# A minibinder against a RelE/ParE family toxin

The target is a type II toxin-antitoxin system RelE/ParE family toxin from Bacteroidales.

Target sequence: MINIVWTQSALQTLELVYLQTLRYTKNERIAANLHNKLIKEAEILSTFPNAGSILSTSDKVTLCYRALVVDANYKLIYYIDINEDVIIVAIWDVRQNPDKLIKTIE

Starting binder: MSAAQIVIIRFKGIAAAMEVGRISEETIKKMVDSIIEKMKSVSPEEKKEHEGVFKSMIEDLREPEKNASEKTAELLEHLARQLEELLQ

Predicted complex (target, then binder):
Amino acid sequence: MINIVWTQSALQTLELVYLQTLRYTKNERIAANLHNKLIKEAEILSTFPNAGSILSTSDKVTLCYRALVVDANYKLIYYIDINEDVIIVAIWDVRQNPDKLIKTIE
Amino acid sequence: MSAAQIVIIRFKGIAAAMEVGRISEETIKKMVDSIIEKMKSVSPEEKKEHEGVFKSMIEDLREPEKNASEKTAELLEHLARQLEELLQ
Repeated sequence: MINIVWTQSALQTLELVYLQTLRYTKNERIAANLHNKLIKEAEILSTFPNAGSILSTSDKVTLCYRALVVDANYKLIYYIDINEDVIIVAIWDVRQNPDKLIKTIE
Repeated sequence: MSAAQIVIIRFKGIAAAMEVGRISEETIKKMVDSIIEKMKSVSPEEKKEHEGVFKSMIEDLREPEKNASEKTAELLEHLARQLEELLQ
């Protein structure tokens, strides 16, 4: 049975998505709906853990990170651990500089 | 955003996570701990302003959840007790 685990960093980036969406739209309903959607869309990974595209990472990283598009502007960044659980490490805004993604998933 | 508003959003996160059915107990624990910690920052004025919402949240936590593991049920009851204590 594949479990979905959100790291503390993933939960923090999820909260940032809520705050930023609220700031830009001035609409709590839109921000809350997006927040809840991102949590619920992660469910597909319990059935299809390889659905996300493999991220190209540099040097001697032992973890194979994947990215799943879950909204027009957002990806779930995750890896599959030794127990075959899905470990979500971040919500990534695709409009940001990719170099910042590397720093977010450290 | 106020401390009370952050508590409410984090609670909505748990509600959404419980609908997924595959969210790990470890994740639920992180969410529970973060709500408890933030509730300590909620002022008495905010507690009074949001009292009805906080009481509704506590009631929701004690509703039986289909297919919740024994550990998850313990985490949700723990959260309910902590919120009651901090709300008083």

All structures and outcomes here are computed predictions, not laboratory measurements.

## The binder's loop and first helix

S24A is predicted to fall far below the starting binder, which is the current lead. In the lead, binder S24 sits in the loop between the first two helices, rests against target V5 and forms two hydrogen bonds to the backbone of target I4, through its own backbone and its hydroxyl. Alanine has no hydroxyl, which may be why the variant cannot be placed reliably on the target.

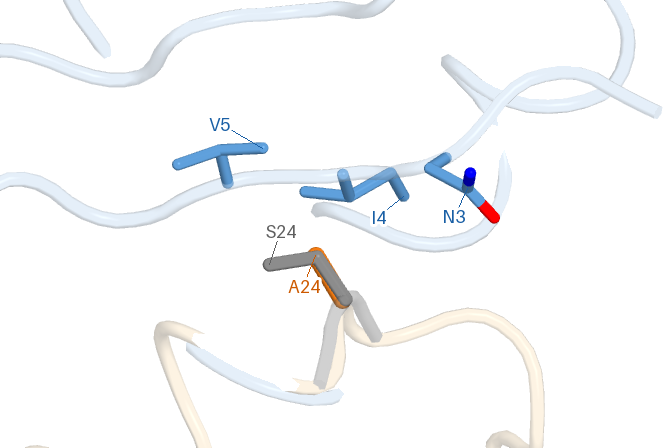
S24A beside target N3, I4 and V5, with the old side chain in gray, the new one in orange and target residues in blue. Only one of the repeated predictions is pictured each time, with dashes for its possible hydrogen bonds; only those that persist from model to model count as bonds in the text.

The binder with G13H is a far weaker predicted hit than the current lead. Binder G13, in the first helix, only grazes target H35 and I39. Histidine yields no dependable binding geometry, perhaps because its ring needs more room than the interface offers.

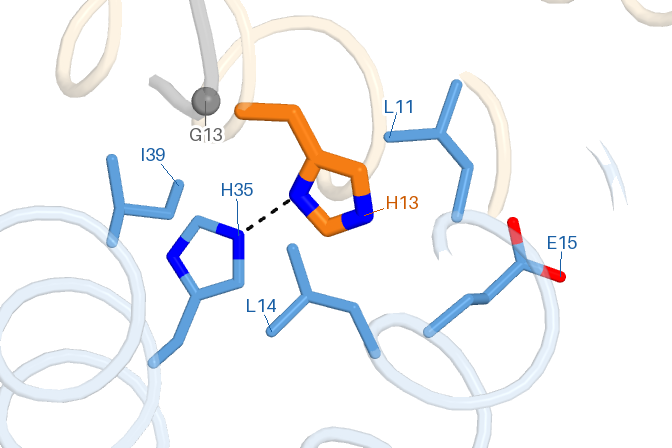
G13H with target L11, L14, E15, H35 and I39.

In the R22V variant, the modelled interaction is weakened. Binder R22, in the loop, lies against target M1 and S46 and shares a backbone hydrogen bond with target I4. Valine keeps that bond and the S46 contact but trades target M1 for E43. Although binder K12 gains a salt bridge to target E28, binder S24 and K30 lose their packing against target V5 and L11, respectively.

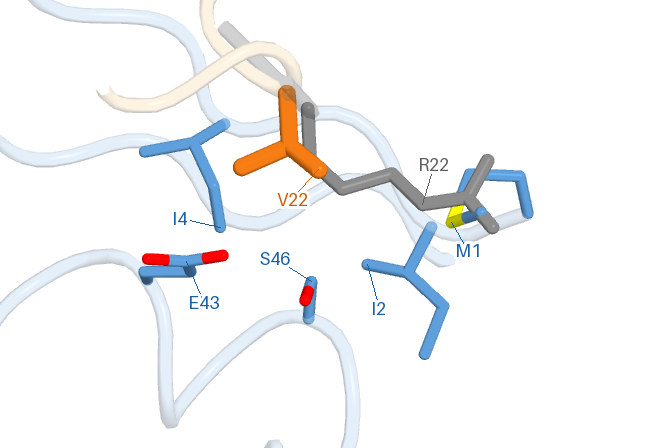
R22V with target M1, I2, I4, E43 and S46.

The binder bearing E19I is expected to engage the target far less tightly than the current lead does. Binder E19, in the first helix, forms a salt bridge with target K40. Isoleucine cannot pair with that charge, and its uncertain placement on the target suggests that the pairing helps position the helix.

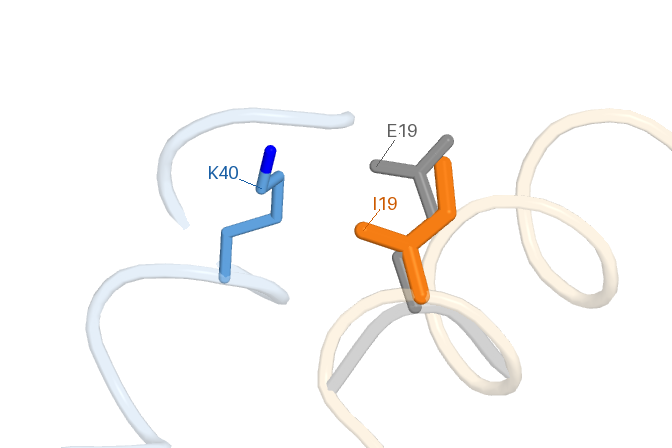
E19I near target K40, with the variant laid onto the earlier design's pose.

Variant R22I shows a large loss in predicted affinity. Where the binder's arginine reaches target M1 and S46, isoleucine gives no trustworthy complex. Both valine and isoleucine are uncharged and branch close to the backbone, so this loop position may prefer a long, flexible, polar side chain.

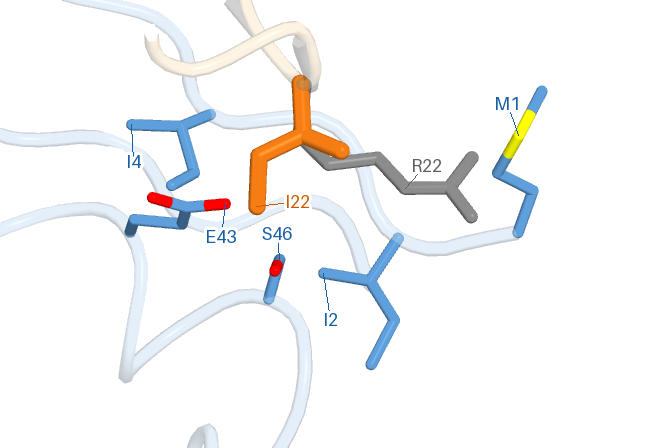
R22I laid onto the earlier design's pose, with target M1, I2, I4, E43 and S46.

G13L underperforms the current lead in the prediction. Unlike glycine, leucine makes steady contact with target L14, E15 and H35, and the salt bridge from binder K12 to target E28 appears again. However, binder A16 lets go of target N36 and I39, and binder E19 loses target K40. As with histidine, bulk here probably keeps the helix from seating closely.

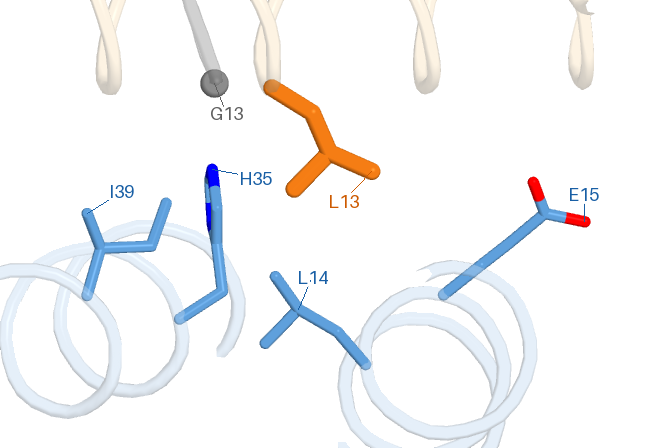
G13L with target L14, E15, H35 and I39.

## Across the first and second helices

The binder with T27Y is modelled as a much weaker hit than the current lead. Binder T27, in the second helix, nestles against target W6 and hydrogen-bonds to its backbone. Tyrosine carries its hydroxyl much farther out, on a large ring that probably does not fit, and no convincing bound arrangement emerges.

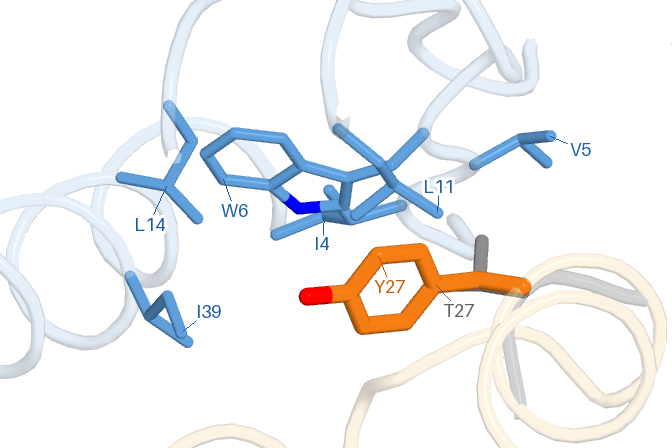
T27Y laid onto the earlier design's pose, with target I4, V5, W6, L11, L14 and I39.

In the A16L variant, the predicted interaction is greatly weakened. The methyl group of binder A16, in the first helix, fits against target N36 and I39. With leucine the binder has no reliable position, suggesting that this space is too shallow for a larger group.

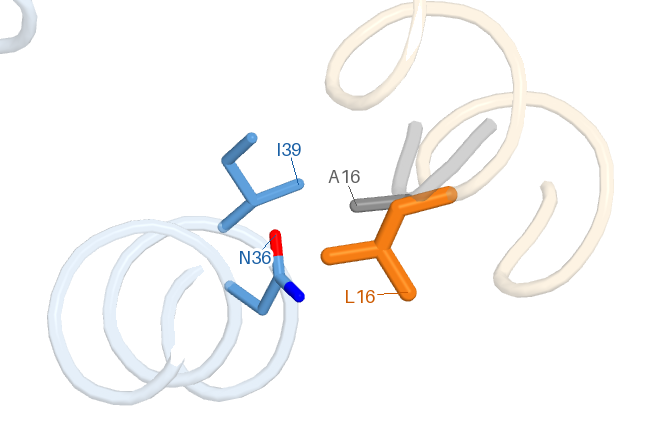
A16L with target N36 and I39.

The binder bearing I14L is predicted to engage the target far more tightly, and it becomes the current lead. Neither residue at this first-helix position touches the target consistently, and binder I23 even loses its contact with target I4. The contacts do not explain the gain, though a change in the binder's internal packing is one possibility. Subsequent steps carry I14L.

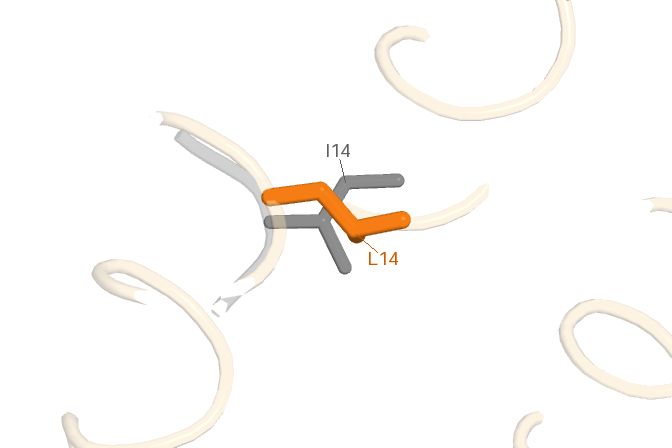
I14L, with no target residue close enough to be drawn.

## The second helix and the adjoining loop

Variant T27Q shows a loss in computed affinity. Glutamine retains neither threonine's packing against target W6 nor its hydrogen bond, and the binder sits differently on the target. Polarity alone seems insufficient when the side chain is longer.

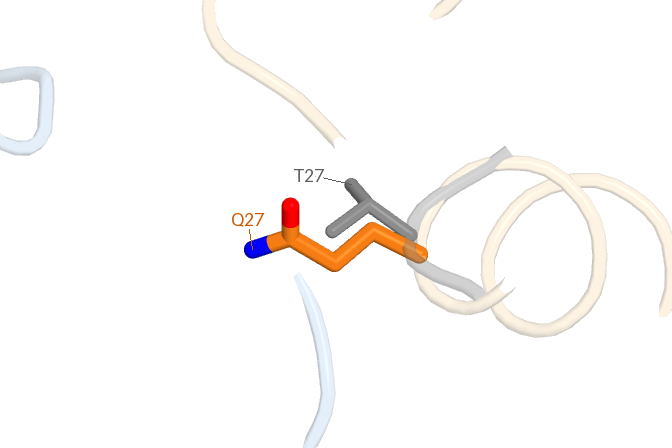
T27Q, with the old binder laid onto the new pose and no target residue close enough to be drawn.

S24V is predicted to underperform the current lead. Valine preserves the backbone pairing with target I4 and touches target N3 as well as V5, but it lacks serine's side-chain hydrogen bond. Binder R22 gains a bond to the backbone of target M1, while binder K30 loses one that it makes to the backbone of target W6 in the lead. Together with S24A, this suggests that the hydroxyl is worth more than extra packing.

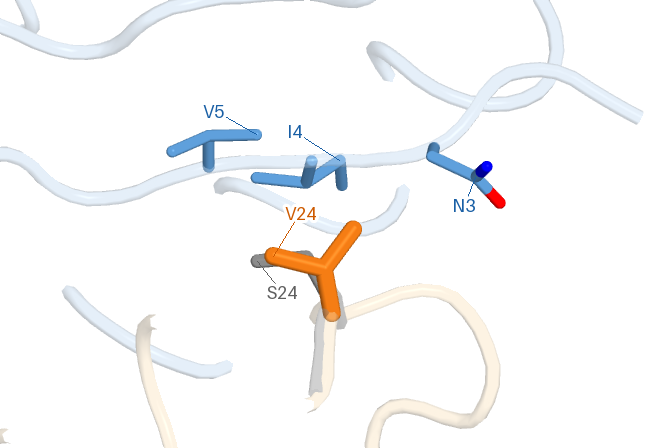
S24V with target N3, I4 and V5.

The binder with T27G is a far weaker predicted hit than the current lead. With no side chain, this position loses both contacts with target W6, and the binder shifts to another orientation. Tyrosine, glutamine and glycine all fall short, so threonine probably supplies a hydroxyl at just the needed distance.

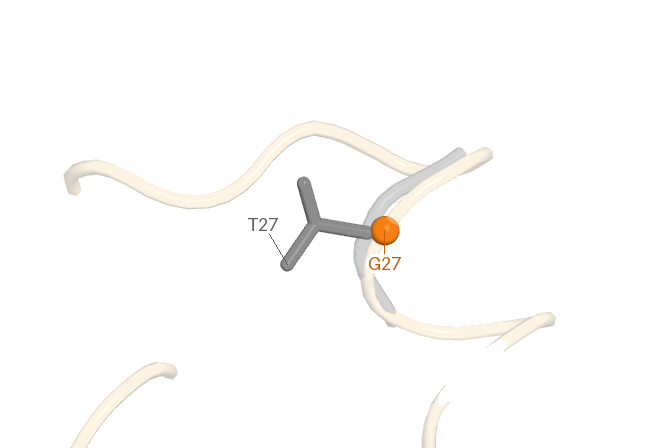
T27G, with the old binder laid onto the new pose and no target residue near enough to show.

In the K30L variant, the modelled interaction is strengthened, making I14L/K30L the current lead. Binder K30, in the second helix, lies against target L11 and hydrogen-bonds to the backbone of target W6. Leucine gives up the bond but keeps the L11 contact, and binder I23 regains its packing against target I4. A nonpolar partner for target L11 plausibly outweighs a hydrogen bond from a flexible lysine.

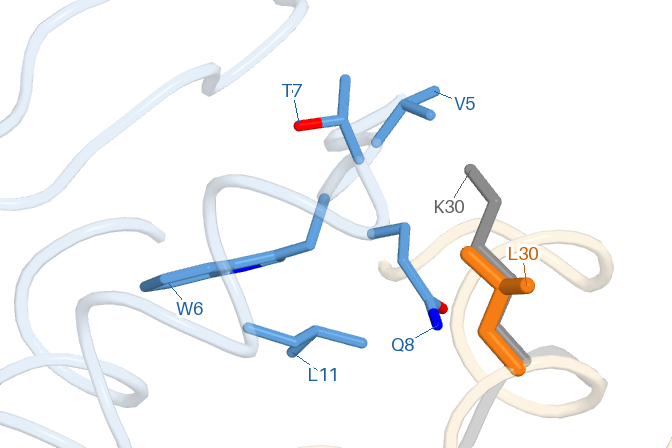
K30L with target V5, W6, T7, Q8 and L11.

The binder bearing M31F is expected to engage the target about as tightly as the current lead does. Methionine and phenylalanine both meet target L11 from the second helix, and the variant adds a contact between binder L30 and target T7. Either hydrophobic side chain appears to serve, and the lead keeps M31.

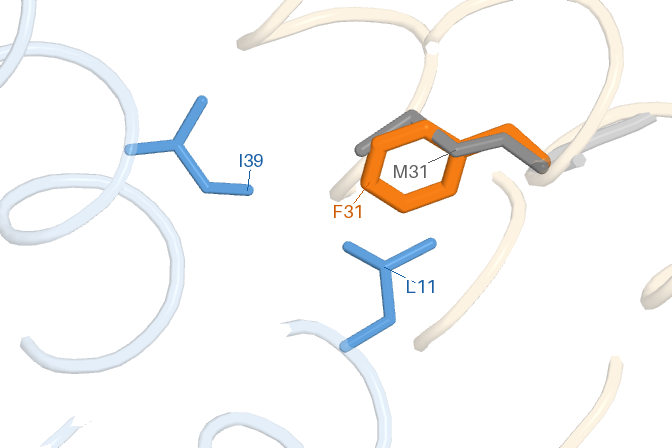
M31F with target L11 and I39.

## Along the target's helix from E28 to E43

Variant K12Y shows a large loss in predicted affinity. In the current lead, binder K12 reaches from the first helix to form a salt bridge with target E28. Tyrosine merely brushes target N36, apparently offering little in exchange for the charge pair.

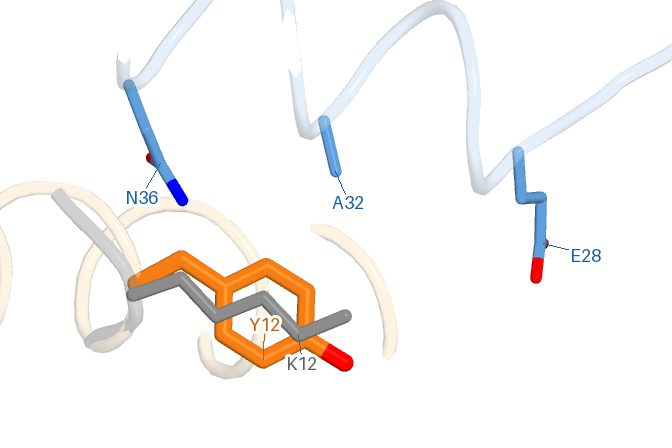
K12Y with target E28, A32 and N36.

V20K is predicted to trail the current lead by a wide margin. Binder V20, in the loop, tucks against target I39 and E43. Lysine could in principle pair with that glutamate, yet no reliable complex results. A long, charged side chain may be poorly suited to nonpolar target I39 and the neighboring positive charge of target K40.

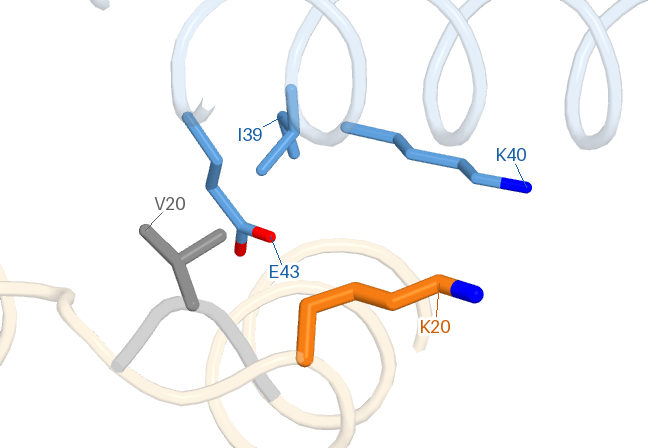
V20K with target I39, K40 and E43.

## The whole interface

The best design overall carries the mutations I14L/K30L. It has a confidently modelled interface and is predicted to be far better than the starting binder.

Final binder: MSAAQIVIIRFKGLAAAMEVGRISEETIKLMVDSIIEKMKSVSPEEKKEHEGVFKSMIEDLREPEKNASEKTAELLEHLARQLEELLQ

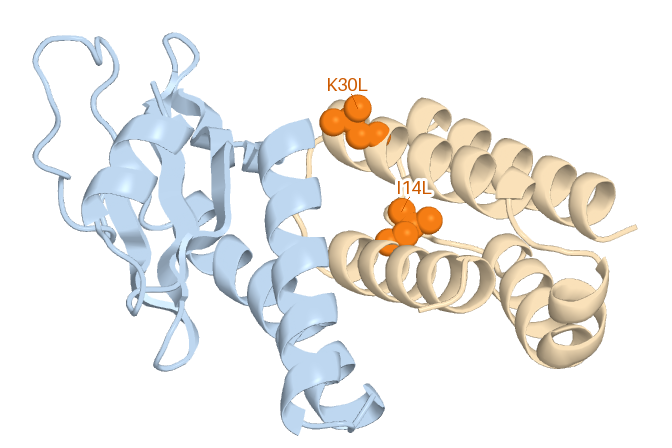
The final complex, with the target in pale blue, the binder in pale orange and the I14L/K30L side chains as orange spheres.

The predictions favor a binder that hydrogen-bonds to the target's backbone at I4 and W6, using binder R22, S24 and T27. They prefer a long arginine at 22 over branched nonpolar residues, and short hydroxyl-bearing side chains at 24 and 27. Against target L11, they favor hydrophobic partners: leucine at binder position 30 and methionine or phenylalanine at 31.

Along the first helix and into the loop, the predictions favor small residues at binder positions 13 and 16, a compact nonpolar one at 20, and charges at K12 and E19 to complement target E28 and K40. Leucine is preferred to isoleucine at binder position 14, despite making no steady target contact. The changes to avoid are adding bulk at 13 or 16, placing lysine at 20, removing either of those salt bridges, and deleting or displacing the hydroxyls that reach the target's backbone.